# Reading side-chain swaps in a minibinder against a bacterial RNase H domain protein

The target was a bacterial RNase H type-1 domain-containing protein, possibly a single domain of it: MPNKITIYTDGGARGNPGPAAIGVVIYGVGEKPLRQVGEHIGNATNNQAEYQALIRGLKEAESLEAKELTCFLDSELVVRQLTGKYKVKEQELKLLAAEVFKLSNKFLSVEYKHVPREKNKLADKLVNEALDEST

The starting design was an 84-residue minibinder: QLKELFDYLFDLLWKYNANRNYKANGEEEEEEEEEEYDEDEYEKYKEEYGMYIEDGKIYDKNGEEVDIDDAFYKFEKLAKLLQQ

The predicted pose of the binder on its target:
Amino acid sequence: MPNKITIYTDGGARGNPGPAAIGVVIYGVGEKPLRQVGEHIGNATNNQAEYQALIRGLKEAESLEAKELTCFLDSELVVRQLTGKYKVKEQELKLLAAEVFKLSNKFLSVEYKHVPREKNKLADKLVNEALDEST
Amino acid sequence: QLKELFDYLFDLLWKYNANRNYKANGEEEEEEEEEEYDEDEYEKYKEEYGMYIEDGKIYDKNGEEVDIDDAFYKFEKLAKLLQQ
């Protein structure tokens, strides 16, 4: 069981709101992903999809019994919200953020970092493939 | 009012999470906050709702620490009521 894992997430919608999907990629110590998830999530805003992708990533990490997580997100806004540097104002995002807080409390540590889109290509690909299949 | 209590409890949980992840790696100086609540309203809700956060822990009106799982449970119940 991996003690430390790295998670890349992406969420996106076609429209804001619109049909949305999530992408999650989890790495352990090797170069091959331990988990890959691409999934349609119905209608959402882009920010809602970003939070839902992270929620799914945290649930996958729990099932792997990981203890220390580093989460890379393409959204600087969400990273700033989760690190206490930017307020969450919208009620729907507060619900999703609280779910993230609850899940993250199950681990010894969770670190959130922003990553440029060009370094999040696999998660982005999973989102686009899920959107292409559902429409 | 349920929405105001919801917002207050969320802010407690948000601060709890931020303090749990606090690091001296120099990244606490960016506070790009929009106006949200004035300080007088926060103190009002602290007194009326009987929970507050101090040093990264949540306390009840008696000054006893609230288990974070109980705080999440109360938030979830309140969120459910608002969605009805």

The target site comprised a helix end and loop spanning Gln81 to Val88, a helical face from Gln91 to Asn105, and a loop and strand from Phe107 to Tyr112. It mixed nonpolar surface around Phe101 with lysines and exposed backbone groups. The binder met it with helices 1 and 3, and a glutamate-rich loop followed helix 1.

All structures and binding effects described here were computed, not measured. Each trial was compared with the working design, the best one up to that point. Target residues are labelled as such, and all others belong to the binder.

## Trial 1: Asn21Gln + Glu35Ala + Glu36Leu

Asn21, on helix 1, only grazed target Leu82, Val110 and Tyr112, while loop residues Glu35 and Glu36 had no lasting contact. The swaps were predicted to improve binding, and all three entered the working design.

Gln21 packed against target Thr83 and Tyr112 and hydrogen-bonded to the backbone of target Val110. Ala35 and Leu36 brushed target Lys87. Glutamine's extra methylene probably brought its amide within reach of the strand, though the loop swaps may also have contributed.

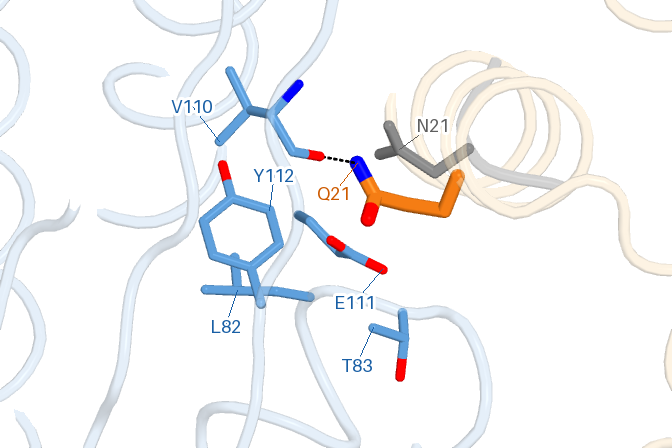
Asn21Gln is shown with the old side chain in gray, the new one in orange, and target Leu82, Thr83, Val110, Glu111 and Tyr112 in blue. Throughout, dashed lines are the polar contacts of just the one model drawn; a bond that most other predictions lack is treated as absent in the text.

## Trial 2: Asp7Ile + Leu36Asn + Tyr37Phe

Asp7, on helix 1, formed a salt bridge with target Lys94. In the loop, Leu36 skimmed target Lys87 and Tyr37 had no regular partner. The calculation strongly disfavored this combination.

The variant could not be placed reliably on the target. Isoleucine cannot pair with a lysine's charge, which offers one explanation, but its effect was not isolated.

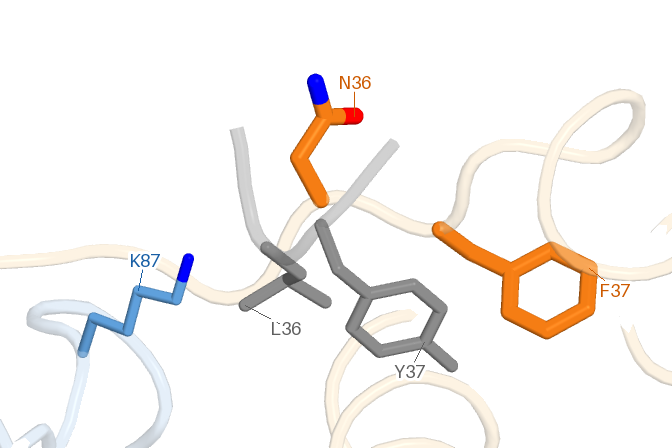
Leu36Asn + Tyr37Phe is overlaid on the working design's pose near target Lys87.

## Trial 3: Glu30Leu + Phe75Val

Loop residue Glu30 lay against target Lys85, and Phe75 of helix 3 covered target Ala98. The result was a much poorer predicted binder.

Leu30 only grazed target Gly84, and Val75 scarcely reached target Ala98. Packing also shifted elsewhere, with Glu76 no longer resting against target Lys102. Valine may have been too short to fill the space over a small alanine, and removing an acid beside a lysine may have added to the cost.

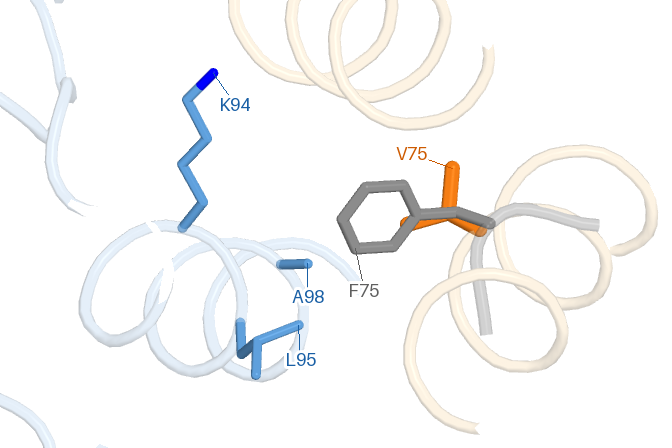
Phe75Val appears beside target Lys94, Leu95 and Ala98.

## Trial 4: Tyr16Phe + Leu36Phe

Tyr16, on helix 1, hydrogen-bonded to target Asn105, and Leu36 lightly touched target Lys87. The pair was predicted to be tolerated, with no clear gain, and was not kept.

Phe16 packed against target Asn105 and Phe36 against target Lys87, while Glu30 and Glu34 gained salt bridges to target Lys85 and Lys89. The tyrosine hydroxyl seemed dispensable, unless these new contacts masked its loss.

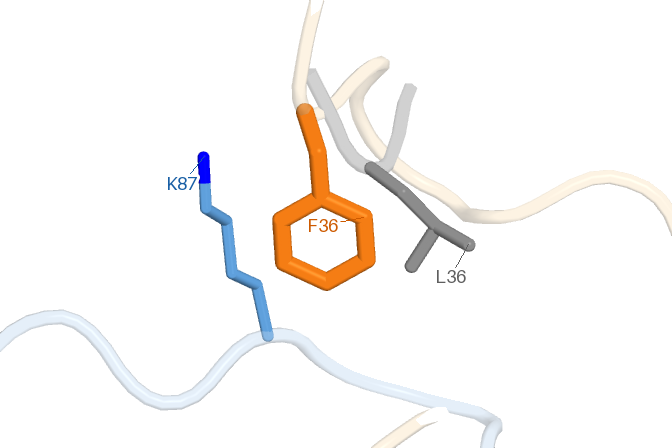
Leu36Phe is drawn next to target Lys87.

## Trial 5: Asp7Trp + Arg20Phe

Asp7 paired with target Lys94. Further along helix 1, Arg20 lay against target Asn105 and hydrogen-bonded both to it and to the backbone of target Phe107. These swaps were predicted to be severely damaging.

No dependable model of the complex emerged. Aromatic rings offer surface area, but probably could not stand in for the charge pairing and hydrogen bonds at these two positions.

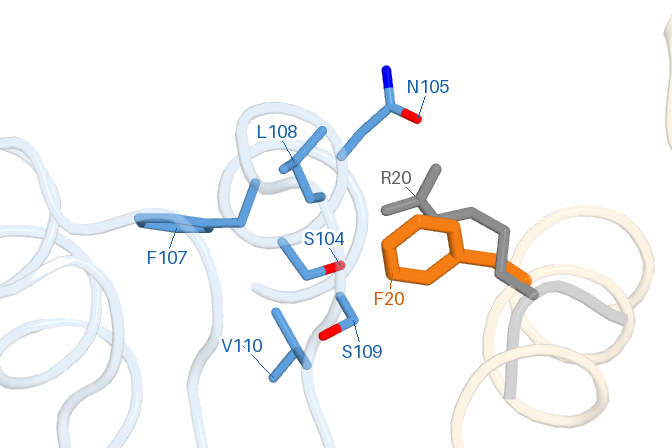
Arg20Phe is shown with target Ser104, Asn105 and Phe107 through Val110.

## Trial 6: Phe6Met + Asn25Gln + Glu33Gln

On helix 1, Phe6 nestled among target Gln91, Lys94 and Leu95, and Asn25 just reached target Glu111. Glu33, in the loop, had no stable contact. Predicted binding was about unchanged, so the working design stayed.

Met6 kept only a faint contact with target Gln91, but Gln25 packed against target Glu111 and Gln33 against target Gly84. Asn17 also gained a hydrogen bond to target Ser104, and Glu29 a salt bridge to target Lys85. Such gains may have offset the missing ring.

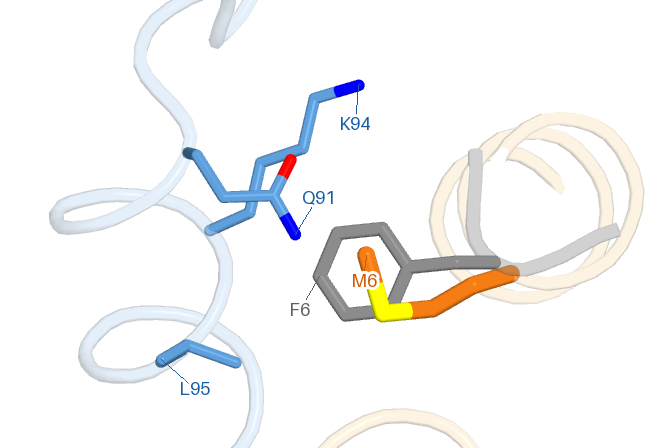
Phe6Met is seen against target Gln91, Lys94 and Leu95.

## Trial 7: Arg20Trp + Leu36Glu + Glu76Asp

Arg20 hydrogen-bonded to target Asn105 and Phe107, and Leu36 brushed target Lys87. Glu76, on helix 3, packed and paired with target Lys102 while lying near the like charge of target Glu99. Together, the swaps were predicted to impair binding greatly.

Asp76 retained the salt bridge, and Glu36 made no lasting contact. Trp20 leaned on target Ser109 without arginine's hydrogen bonds, and Tyr16 lost its bond to target Asn105. As in trial 5, an aromatic at position 20 was a plausible but unproven cause.

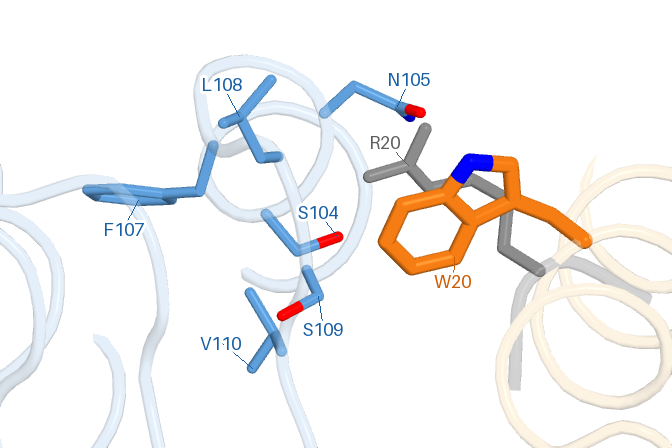
Arg20Trp appears with target Ser104, Asn105 and Phe107 through Val110.

## Trial 8: Tyr22Trp + Glu33Pro + Leu82Phe

Tyr22 of helix 1 grazed target Thr83, the binder's Leu82 on helix 3 grazed target Gln91, and Glu33 had no steady partner. The calculation was essentially indifferent, and the swaps were dropped.

Phe82 settled against target Gln91, which Lys3 no longer packed against. Trp22 made no consistent contact, and Pro33 just touched target Gly84. These positions probably lay at the rim, with room for different shapes.

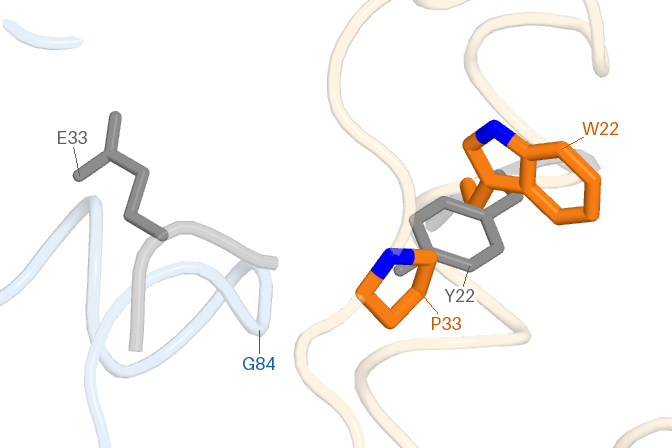
Glu33Pro + Tyr22Trp is shown near target Gly84, with the old binder overlaid on the new pose.

## Trial 9: Ala18Gln + Ala24Gly + Asp69Leu

On helix 1, Ala18 lightly touched target Gly84 and Ala24 had no regular contact. Asp69, on helix 3, skimmed target Asn105. This variant was a far poorer predicted binder.

Its position on the target was uncertain, and the sparse original contacts do not explain the loss. Glutamine might have crowded the target loop, or glycine might have destabilized helix 1.

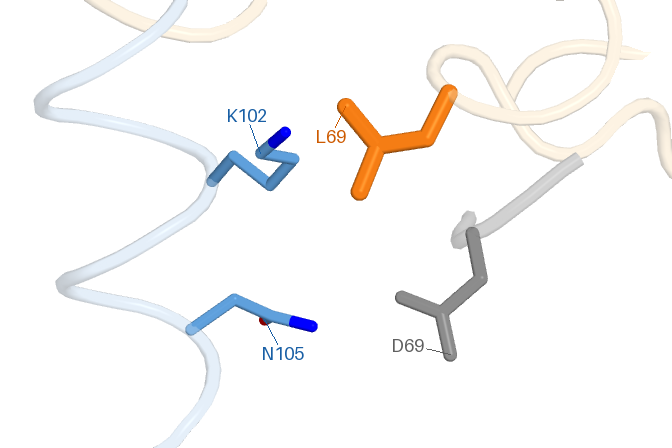
Asp69Leu is overlaid on the working design's pose beside target Lys102 and Asn105.

## Trial 10: Asn17Ala + Phe72Met + Phe75Pro

Asn17, on helix 1, hydrogen-bonded to the backbone of target Leu82 and rested on target Phe101. On helix 3, Phe72 covered target Phe101 and Lys102, and Phe75 covered target Ala98. The set was heavily disfavored by the calculation.

No trustworthy bound arrangement was found. Alanine removed a hydrogen-bonding amide, methionine removed a ring, and proline both removed a ring and risked breaking helix 3. Any of these could have mattered.

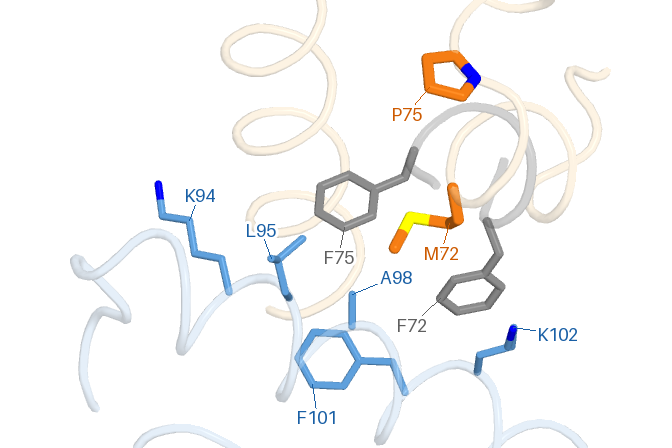
Phe72Met + Phe75Pro is overlaid on the working design's pose by target Lys94, Leu95, Ala98, Phe101 and Lys102.

## Trial 11: Glu34Asn + Leu36Phe

Both original loop residues made glancing contact with target Lys87. Replacing them was predicted to be neutral, and neither swap was carried forward.

Neither Asn34 nor Phe36 held a steady contact. Since Phe36 had packed against that lysine in trial 4, this stretch of loop was probably only loosely positioned.

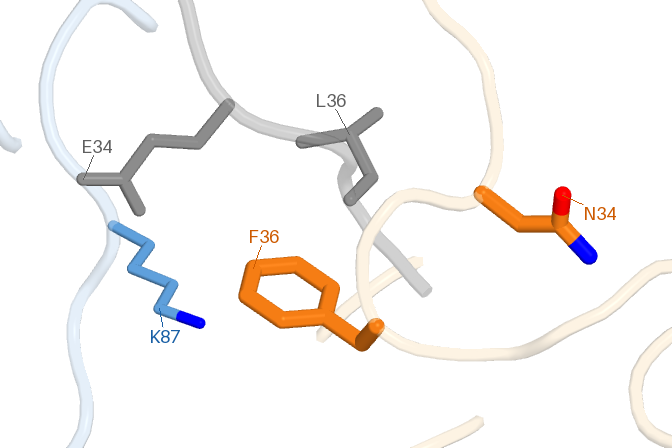
Glu34Asn + Leu36Phe appears near target Lys87, with the old binder overlaid on the new pose.

## Trial 12: Phe10Ile + Tyr16Met

Phe10, on helix 1, sat among target Val88, Lys94, Ala97 and Phe101, and Tyr16 hydrogen-bonded to target Asn105. The predicted damage to binding was large.

The complex could not be modelled with confidence. Losing the Tyr16 hydroxyl had been tolerated in trial 4, so suspicion fell on the shorter, branched isoleucine failing to fill the space around position 10. However, position 16 also lost its ring this time.

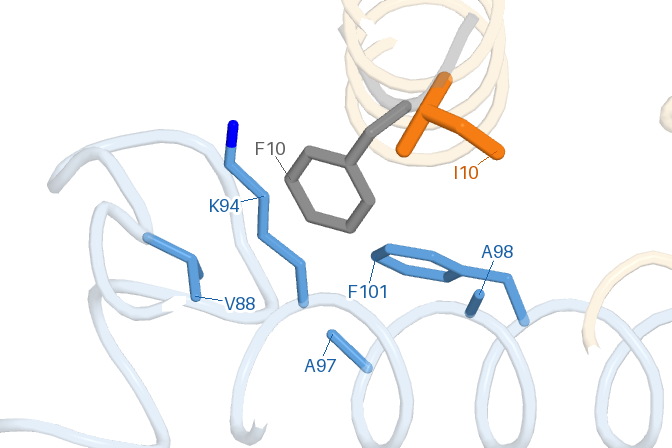
Phe10Ile is drawn among target Val88, Lys94, Ala97, Ala98 and Phe101.

## Trial 13: Asp7Glu + Glu30Met + Ile68Leu

Asp7 paired with target Lys94, Glu30 lay against target Lys85, and Ile68 of helix 3 grazed target Asn105. These swaps were predicted to impair binding sharply.

Glu7 kept the salt bridge, Met30 lost contact, and Leu68 packed against target Ala98. Asp67 gained a salt bridge to target Lys102, but Tyr16 and Asn17 lost their hydrogen bonds to target Asn105 and Leu82. The binder may have shifted, gaining contacts on helix 3 at the expense of the fit along helix 1.

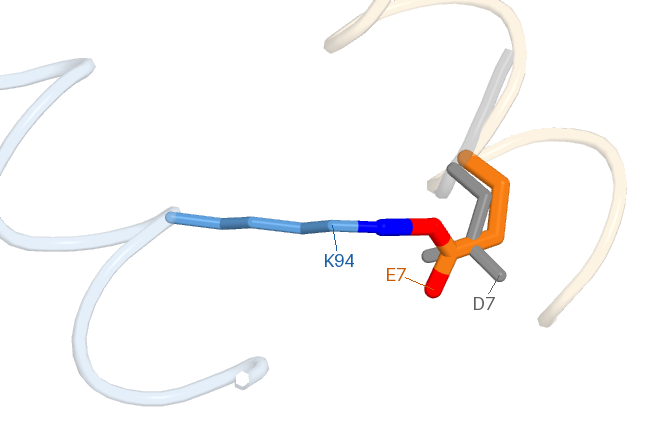
Asp7Glu is shown beside target Lys94.

## Trial 14: Ala18Phe + Glu30Met + Glu34Met

Ala18 just reached target Gly84, Glu30 rested on target Lys85, and Glu34 brushed target Lys87. The calculation disfavored the variant by a wide margin.

Phe18 spread over target Leu82, Thr83 and Gly84, Met34 grazed that glycine, and Met30 had no stable partner. Gln21 and Tyr22 gained hydrogen bonds to the target backbone, but Tyr16 and Asn17 again lost theirs. The bulky ring may have displaced helix 1, although Glu30Met, shared with trial 13, was another candidate.

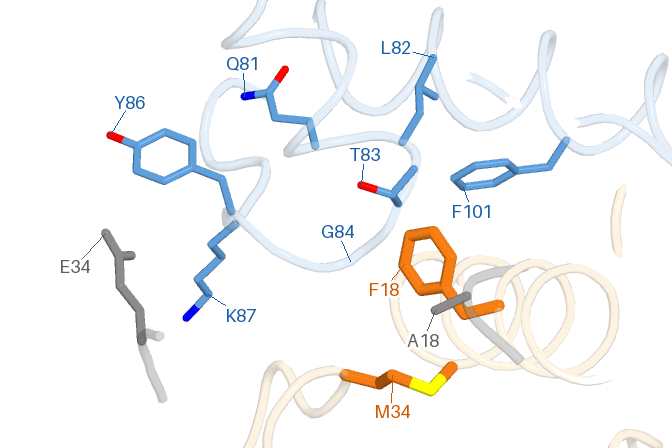
Ala18Phe + Glu34Met appears with target Gln81 through Gly84, Tyr86, Lys87 and Phe101.

## Trial 15: Ala24Ile + Glu34Leu

Ala24, late in helix 1, had no consistent contact, and Glu34 skimmed target Lys87. The pair was predicted to be advantageous and joined the working design.

Ile24 packed against target Ser109 and Glu111, and Leu34 against target Lys85. Ala35 gained a backbone hydrogen bond to target Lys87, while Phe10 and Tyr22 gained packing against target Ala98 and Gly84, respectively. Trp14 lost its packing with target Tyr86. Isoleucine probably spanned a gap to the strand, and leucine could suit the hydrocarbon stem of a lysine, but neither swap was tested alone.

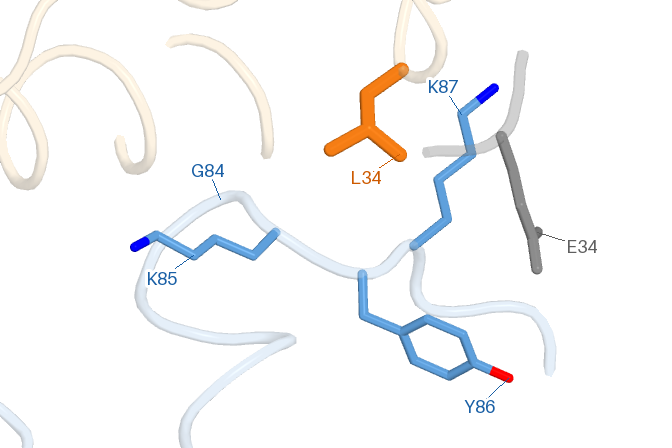
Glu34Leu is shown by target Gly84 through Lys87, with the old binder overlaid on the new pose.

## Trial 16: Trp14Phe + Glu30Asp + Tyr37Phe

Trp14, on helix 1, hydrogen-bonded to the backbone of target Gln81 and packed against target Gly84, Lys87 and Phe101. Neither Glu30 nor Tyr37 had a steady contact in the new working design. The variant was a poorer predicted binder.

Phe14 lay against target Gly84, Val88 and Phe101 but lacked the indole NH needed for the hydrogen bond. Arg20 also lost its bond to target Asn105, and Tyr22 its packing with target Gly84. As the only swap at a contacting position, Trp14Phe was the likeliest cause.

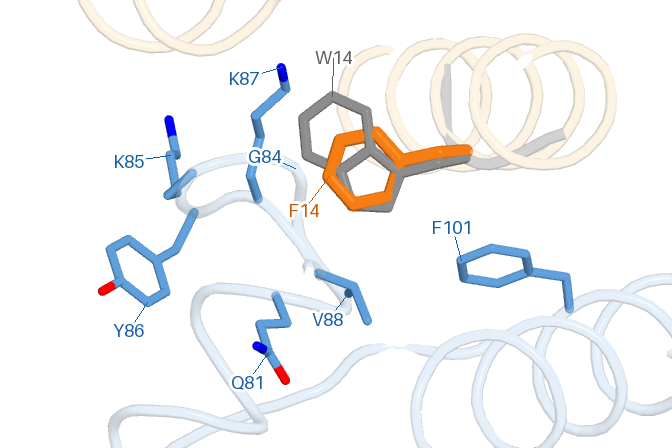
Trp14Phe is drawn with target Gln81, Gly84 through Val88, and Phe101.

## Trial 17: Trp14Val + Asn17Pro + Leu34Trp

Trp14 and Asn17 hydrogen-bonded to the backbone of target Gln81 and Leu82, respectively, and both met target Phe101. Leu34 rested on target Lys85. This combination was predicted to be highly damaging.

No reliable binding position was obtained. Valine and proline cannot make those side-chain hydrogen bonds, and proline probably distorted helix 1 as well. The part played by Trp34 remained unknown.

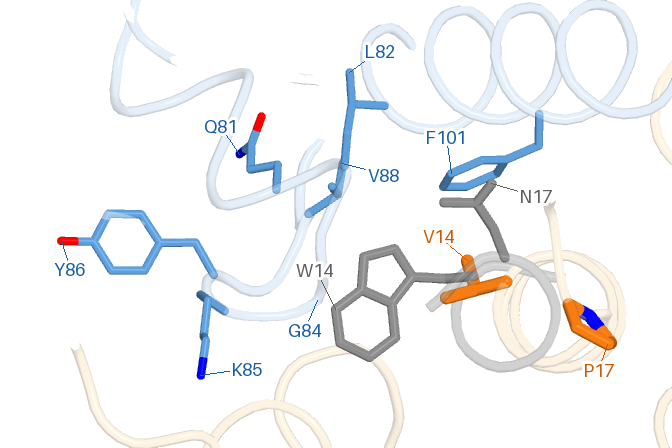
Trp14Val + Asn17Pro is shown with target Gln81, Leu82, Gly84 through Tyr86, Val88 and Phe101.

## Trial 18: Trp14Phe + Gln21Asn + Ile24Ala

Trp14 engaged target Gln81, Gly84, Lys87 and Phe101. Gln21 reached target Thr83, Val110 and Tyr112, and Ile24 lay on target Ser109 and Glu111. Making all three smaller was predicted to impair binding greatly.

Phe14 kept only its packing against target Gly84 and Phe101, Asn21 merely grazed target Ser104 and Val110, and Ala24 lost contact. Phe10 and Tyr22 also let go of target Ala98 and Gly84. The loss exceeded that in trial 16, which shared Trp14Phe, suggesting that reach at position 21, position 24 or both mattered.

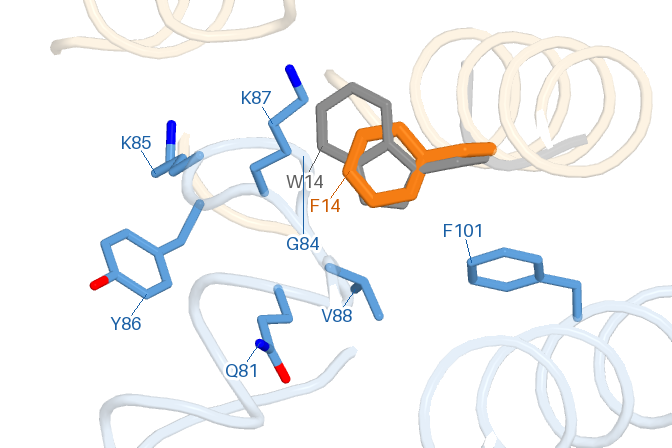
Trp14Phe appears among target Gln81, Gly84 through Val88, and Phe101.

## The final design

The best design came from trial 15 and carried Asn21Gln + Ala24Ile + Glu34Leu + Glu35Ala + Glu36Leu. It was a far better predicted binder than the start, with a confidently modelled interface.

Its sequence was: QLKELFDYLFDLLWKYNANRQYKINGEEEEEEELALYDEDEYEKYKEEYGMYIEDGKIYDKNGEEVDIDDAFYKFEKLAKLLQQ

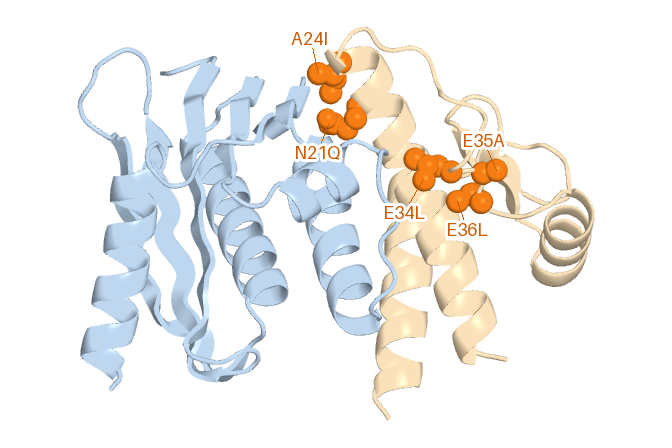
The final complex is shown with the target in pale blue, the binder in pale orange, and side chains that differ from the start as orange spheres.

## What this target wants from a binder

The predictions favor a long helix 1 that matches the chemistry of each patch it crosses. Aromatic Phe10 and Trp14 pack around target Phe101, while Trp14, Asn17 and Gln21 offer hydrogen bonds to the backbone of target Gln81, Leu82 and Val110. Acidic Asp7 pairs with target Lys94, and the long, polar Arg20 reaches target Asn105. From helix 3, the rings of Phe72 and Phe75 cover the target helix, and Glu76 pairs with target Lys102.

The predicted gains came with longer side chains facing the target strand, Gln21 and Ile24, together with nonpolar replacements for loop glutamates 34 to 36 near target Lys85 and Lys87. Positions 6, 22, 25, 33, 36 and 82 accepted some variation.

Because swaps always came in groups, the cautions are inferences. The predictions argue against shrinking the aromatics at 10, 14, 72 and 75, putting hydrophobic residues at 7, 20 or 30, enlarging Ala18, or placing proline or glycine in the contacting helices. They favor added packing where it preserves the existing hydrogen bonds to the backbone of target Gln81 and Leu82.